Designing a minibinder for the twinfilin ADF-H domain

A methionine, flexible and hydrophobic, projects from a helix at the site considered here on the ADF-H domain of Aedes aegypti twinfilin. The site also takes in neighbouring strands, loops and a stretch rich in glutamates, and a 68-residue minibinder meets it with two helices. All structures and binding effects described here are computed estimates, which only experiments could confirm.

Target sequence: GINCPISDPTSQALIDMRRGAYNYLQFRIDLEEEKIHVVNAANIDILKLPSQIPKDHARYHLYLFKHQHEGNHLDSVVFVYSMPGYTCSIRERMMYSSCKGPFSATIEKHGIEITKKIEIDNGEELTEEFIYEELH

Starting binder: GMTFEEKVKKEMEEEEKILMEEYVEEVEEMKSQGSDAETIKEFSDSMEDLMEDMKKIIVRRVKKRMKQ

The two are predicted to dock like this:
Amino acid sequence: GINCPISDPTSQALIDMRRGAYNYLQFRIDLEEEKIHVVNAANIDILKLPSQIPKDHARYHLYLFKHQHEGNHLDSVVFVYSMPGYTCSIRERMMYSSCKGPFSATIEKHGIEITKKIEIDNGEELTEEFIYEELH
Amino acid sequence: GMTFEEKVKKEMEEEEKILMEEYVEEVEEMKSQGSDAETIKEFSDSMEDLMEDMKKIIVRRVKKRMKQ
Repeated sequence: GINCPISDPTSQALIDMRRGAYNYLQFRIDLEEEKIHVVNAANIDILKLPSQIPKDHARYHLYLFKHQHEGNHLDSVVFVYSMPGYTCSIRERMMYSSCKGPFSATIEKHGIEITKKIEIDNGEELTEEFIYEELH
Repeated sequence: GMTFEEKVKKEMEEEEKILMEEYVEEVEEMKSQGSDAETIKEFSDSMEDLMEDMKKIIVRRVKKRMKQ
């Protein structure tokens, strides 16, 4: 893996999410700097999650998935790597794949426990049912 | 009918062919822009990471198709 440093606003967004300010963060890698930047921090309904996925760029996402399983309320953080197919350059896709591990470790050092890492190439698949099946 | 493993292998082989073509094109572009050998080597080492992620996507999709 490649260690990609994060920008100060990215670090602050992770802290804010850990503290409950947001249920969704989106990140991009600046390929020339090799640095990770937060590009969105928000509270979004799960029905809006597919619309957050660009069709022409790779991205990382964190989503706090609040759901029920076997009678329990669960708060599961999913880490999503979205890599659109041929509308996204191979250089971009390779960089995100290589930085994914170290960035996941950085997220966890900020106090966010990642329950599941998910890779997708089509944002329309990122539905409530899909995430539930990946977790269970 | 093909097994789960055979379906995954077939889809991986198809994607690997396309990816290799893209990889060769990108390496040639990097060379034409003056990228040094160390930069090109890092790019090549990252290919394995991408292949692993592509396999995860393919595995998930084959499982869904066979479940349906």

At the start, binder helix 1 lies against target Y86, I90 and R93. Helix 2 crosses the methionine, target M94, and continues past S97 and S98 to M83, E119 and D121. Every substitution is in the binder, and each variant is made from and compared with the current lead, the best design so far.

1. What happens when L19A in helix 1 is combined with S44T and E48P in helix 2? Result: The variant is expected to enhance affinity and becomes the current lead. Alanine only grazes target I90, where leucine rested, while binder L50 gains contact with I90. T44 brushes target M94, and position 48 makes no lasting contact before or after. These contacts do not readily explain the gain, especially as proline usually strains a helix.

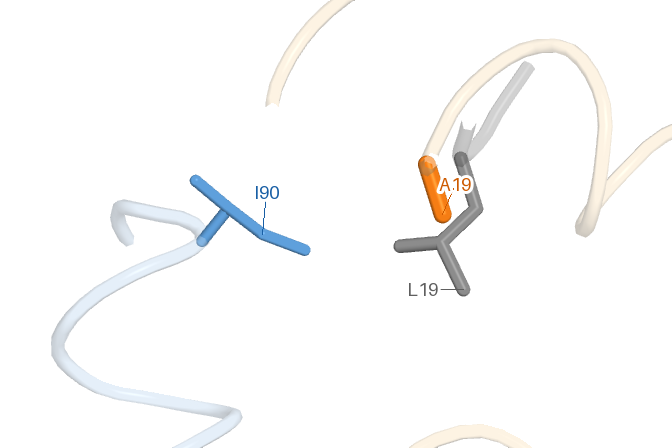
L19A beside target I90, with the old side chain in gray, the new one in orange and target residues in blue. Only one of the repeated predictions is pictured each time, with dashes for its possible hydrogen bonds; a bond that most other predictions lack is treated as absent in the text.

2. How do S46M, M54F and K56Q, all in helix 2, affect binding? Result: They are predicted to be tolerated without benefit, so the current lead stands. Methionine gives up serine's hydrogen bond to target S98 and spreads over I2, M94, M95 and S98. F54 keeps the contact with target M83, and Q56 lies against target E119 without lysine's salt bridge. The added packing may simply offset the lost polar bonds.

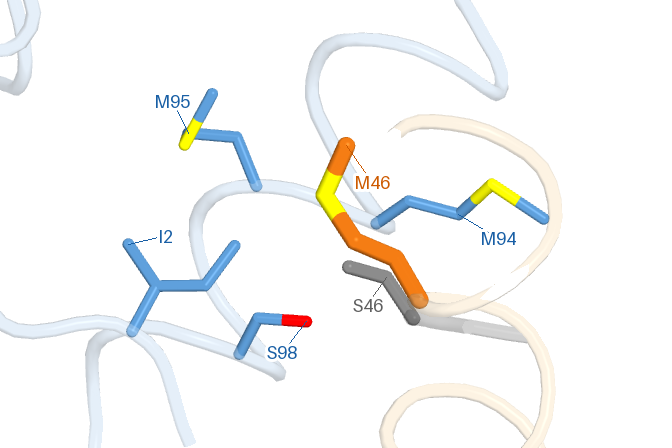
S46M among target I2, M94, M95 and S98.

3. What follows from E15I in helix 1 with F43Q and D49Y in helix 2? Result: Predicted affinity is essentially unchanged, and none is kept. I15 loses glutamate's hydrogen bond to target Y86, and Q43 hardly reaches target R91 and M94, which phenylalanine covered. Y49 stays against target S97 and S98 but hydrogen-bonds to the backbone of G1 instead of to S98. Its longer reach may make up for the losses, or those contacts may contribute little.

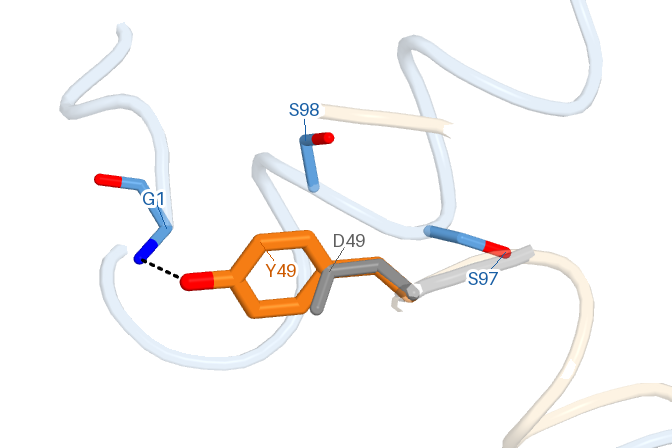
D49Y with target G1, S97 and S98.

4. Suppose the binder takes M12F, S46A, D49A and D53V: how does it fare? Result: The set is predicted to be neutral and is left behind. Position 12 has no stable target contact, and both alanines forfeit hydrogen bonds to target S98. Binder D53 hydrogen-bonds to target S97 and pairs with K100, but sits near the like-charged E119. Valine replaces that mixture with packing against target Y81, M83, S97 and E119, which suggests that this patch accepts either polar or nonpolar partners.

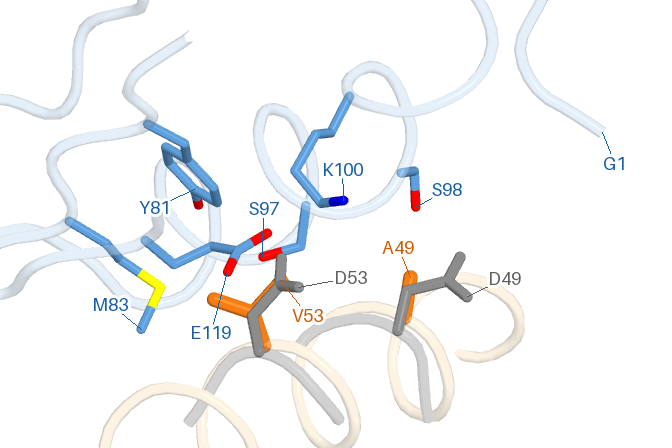
D53V and D49A with target Y81, M83, S97, S98, K100 and E119.

5. What do E42K, M47L and M51L do along helix 2? Result: Affinity is expected to stay about the same, and the current lead remains. K42 turns a like-charge approach to target E34 into a salt bridge while still touching I2. L47 meets target M94 as methionine did, and position 51 stays out of contact. The new charge pair brings no evident net gain, perhaps because water competes for it.

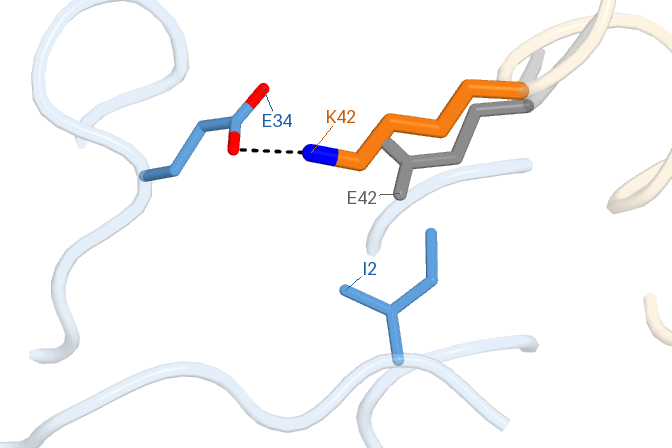
E42K near target I2 and E34.

6. What is the effect of the helix 2 pair S46A and K56A? Result: Together they are predicted to be tolerated, with no gain to carry forward. A46 still lies on target M94 but cannot hydrogen-bond to S98. A56 loses the salt bridge to target E119 and also removes a positive charge from beside target K100. Lysine's attraction and repulsion may roughly cancel at this spot.

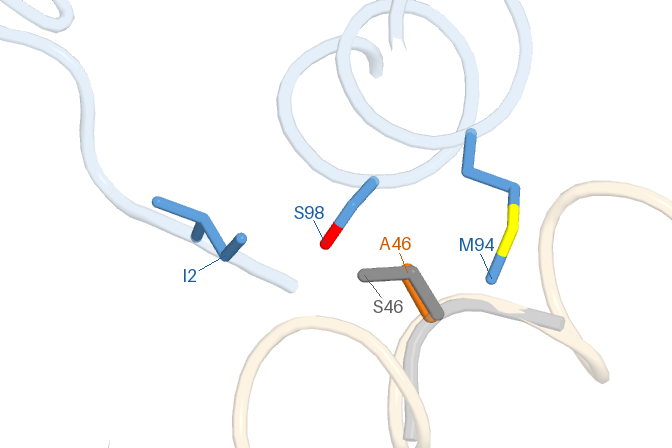
S46A alongside target I2, M94 and S98.

7. How does the binder respond to Y23F in helix 1 and D49K in helix 2? Result: This variant is expected to reduce affinity and is discarded. F23 settles against target M94, whereas tyrosine only skimmed I90. K49 remains on target S97 and S98 but lacks aspartate's hydrogen bond to S98. Tyrosine and alanine also lose that bond in tolerated variants, so the positive charge is a likelier cause, although F23 may share the blame.

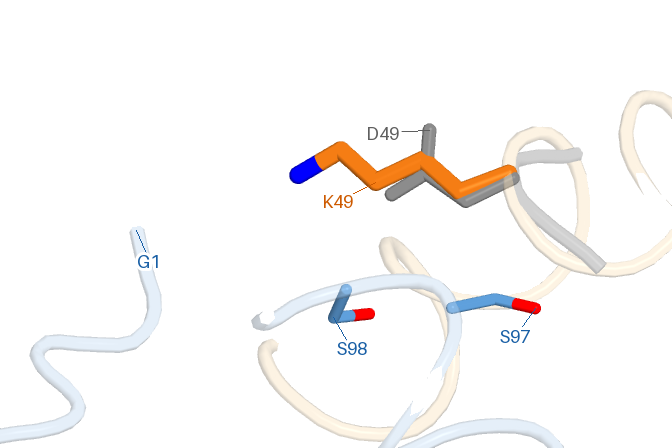
D49K next to target G1, S97 and S98.

8. Where do I18V in helix 1 and D53N and I57T in helix 2 take the design? Result: The combination is predicted to be severely damaging, and the current lead stays. V18 no longer reaches target Y86, and N53 exchanges the salt bridge with target K100 for a hydrogen bond. Binder I57 nestles among target M83, E119, I120 and D121, whereas the smaller, more polar threonine only grazes D121. Since variant 4 manages without the K100 salt bridge, lost hydrophobic packing, particularly at position 57, is a plausible explanation.

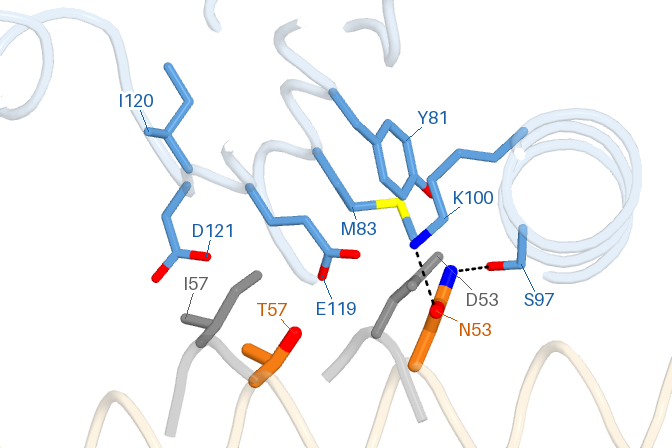
D53N and I57T facing target M83, S97, K100, E119, I120 and D121.

9. What comes of pairing F43I with R61E in helix 2? Result: Reduced affinity is expected, so neither is retained. I43 preserves the contacts with target R91 and M94 and adds M95. E61 replaces arginine's salt bridge to target D121 with a negative charge close to both D121 and E125. Repulsion from this acidic patch probably matters more than the change at position 43, though the two are not tested apart.

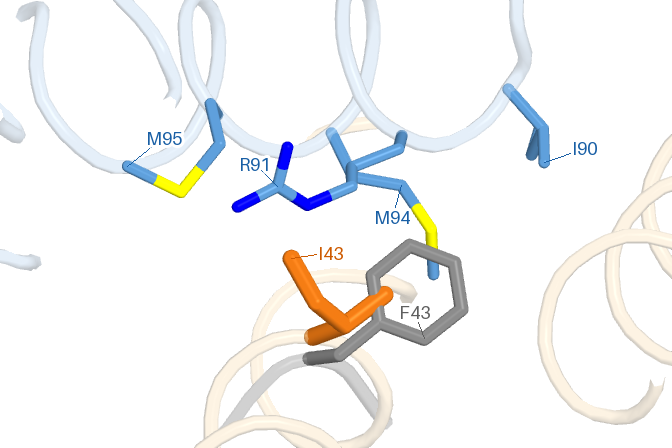
F43I among target I90, R91, M94 and M95.

10. What if K7L and Y23W in helix 1 accompany T44S and M47L in helix 2? Result: The predicted effect is negligible, and the current lead is unchanged. Position 7 stays clear of the target, W23 skims target I90 as tyrosine did, and positions 44 and 47 meet target M94 much as before. Even the larger ring of tryptophan finds no extra packing.

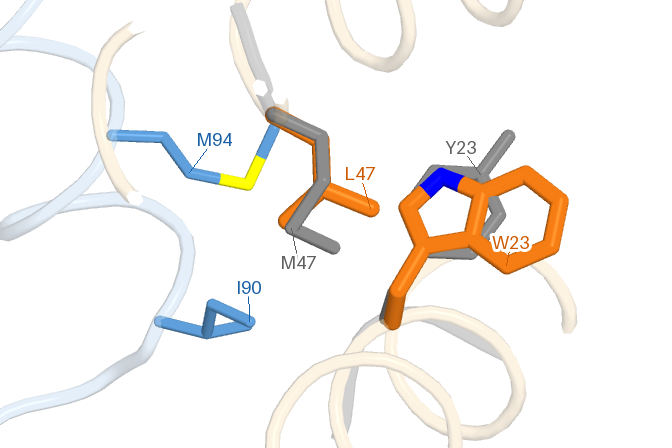
M47L and Y23W around target I90 and M94.

11. How does E15Y in helix 1 work out with F43D, S46V and R60K in helix 2? Result: These substitutions are expected to reduce affinity sharply and are dropped. Position 15 switches its hydrogen bond from target Y86 to R93, and V46 trades the hydrogen bond to target S98 for wider packing. D43 forms a salt bridge with target R91 but leaves M94. K60 pairs with target E134 but loses arginine's hydrogen bond to the E119 backbone and its contact with F130. The new salt bridges may not repay these losses, and a carboxylate near the hydrophobic patch could be costly in itself.

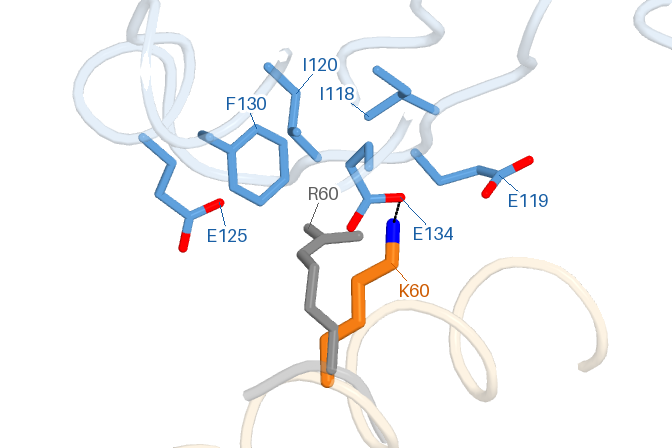
R60K with target I118, E119, I120, E125, F130 and E134.

12. What do Y23I in helix 1 and K64R in helix 2 bring? Result: The pair is predicted to be advantageous, and both enter the current lead. Where tyrosine made only glancing contact with target I90, isoleucine fits against both I90 and M94. R64 lightly touches target F130, whereas lysine had no persistent partner. A branched aliphatic side chain seems well matched to the hydrophobic patch, but its share of the gain cannot be separated from that of R64.

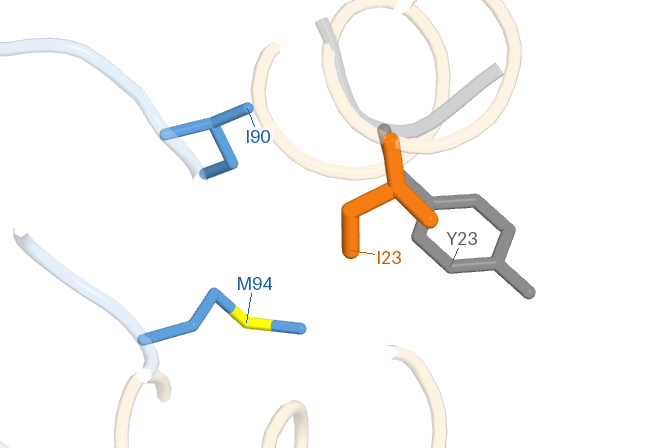
Y23I beside target I90 and M94.

13. What happens with E38A, S46A, M47T and K56A, all in helix 2? Result: The variant is expected to enhance affinity slightly and becomes the current lead. Position 38 is off the interface, A46 keeps target M94 while losing the bond to S98, and T47 draws back from M94. A56 touches target E119 without lysine's salt bridge or its repulsion from target K100. Elsewhere, binder I18 gains contact with target Y86, and binder R60 with target I118. S46A and K56A are neutral in variant 6, so the small gain may come from the other substitutions or from the changed background.

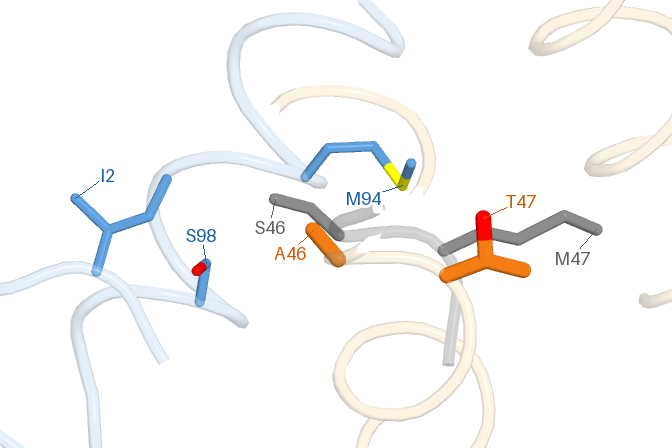
S46A and M47T near target I2, M94 and S98.

14. How does A19F in helix 1 combine with F43M and L50Y in helix 2? Result: Little change in affinity is predicted, and the current lead holds. F19 covers target I90 and M94, where alanine just reached I90, but binder I23 loses those same contacts. M43 retains target M94 and gives up I90, while Y50 gains a hydrogen bond to target R93 and leaves M83. The packing appears to be redistributed more than increased.

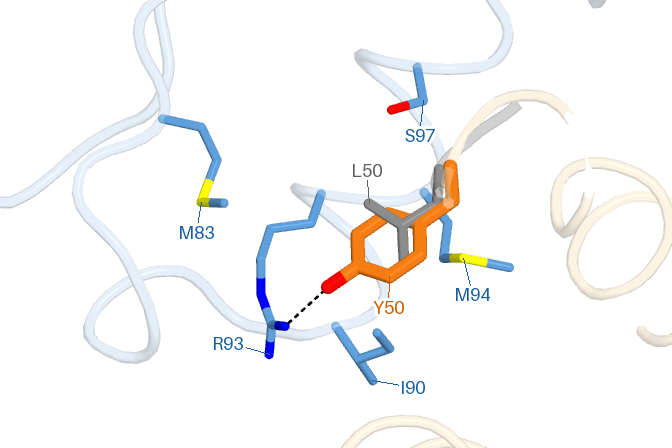
L50Y among target M83, I90, R93, M94 and S97.

The best design overall is variant 13, which carries L19A, Y23I, E38A, S44T, S46A, M47T, E48P, K56A and K64R. Together these are expected to enhance affinity greatly over the start, and the interface is modelled with confidence.

Final binder: GMTFEEKVKKEMEEEEKIAMEEIVEEVEEMKSQGSDAATIKEFTDATPDLMEDMKAIIVRRVKRRMKQ

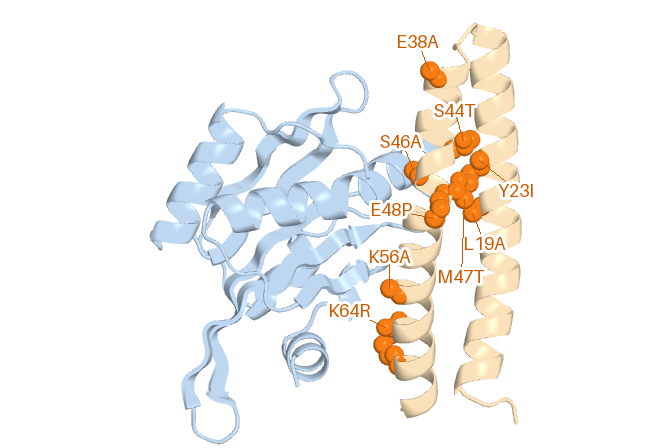
The whole final complex, with the target in pale blue, the binder in pale orange and side chains that differ from the start as orange spheres.

The predictions favor a binder that covers target I90, M94 and M83 with hydrophobic side chains, although every variant combines substitutions, so individual roles are inferred. Binder I23 and F43 lie on target I90 and M94, L50 spans target M94 and M83, I57 fills the space between target M83 and I120, and I18 meets target Y86. Toward the end of helix 2 they favor long, positive side chains facing the target's acids: binder R60 with E119 and E134, R61 with D121, R64 with E125 and K67 with E133. Binder E22 and D53 supply negative charges for target R93 and K100, though valine appears tolerated at 53, and alanine suffices at 46 and 56.

The predictions argue against shortening binder I18 and I57, placing an acid at 43 or 61, or putting lysine at 49 or 60, since each appears in a variant predicted to be damaging. They also give little reason to add bulk or a new salt bridge when existing hydrophobic packing is the price.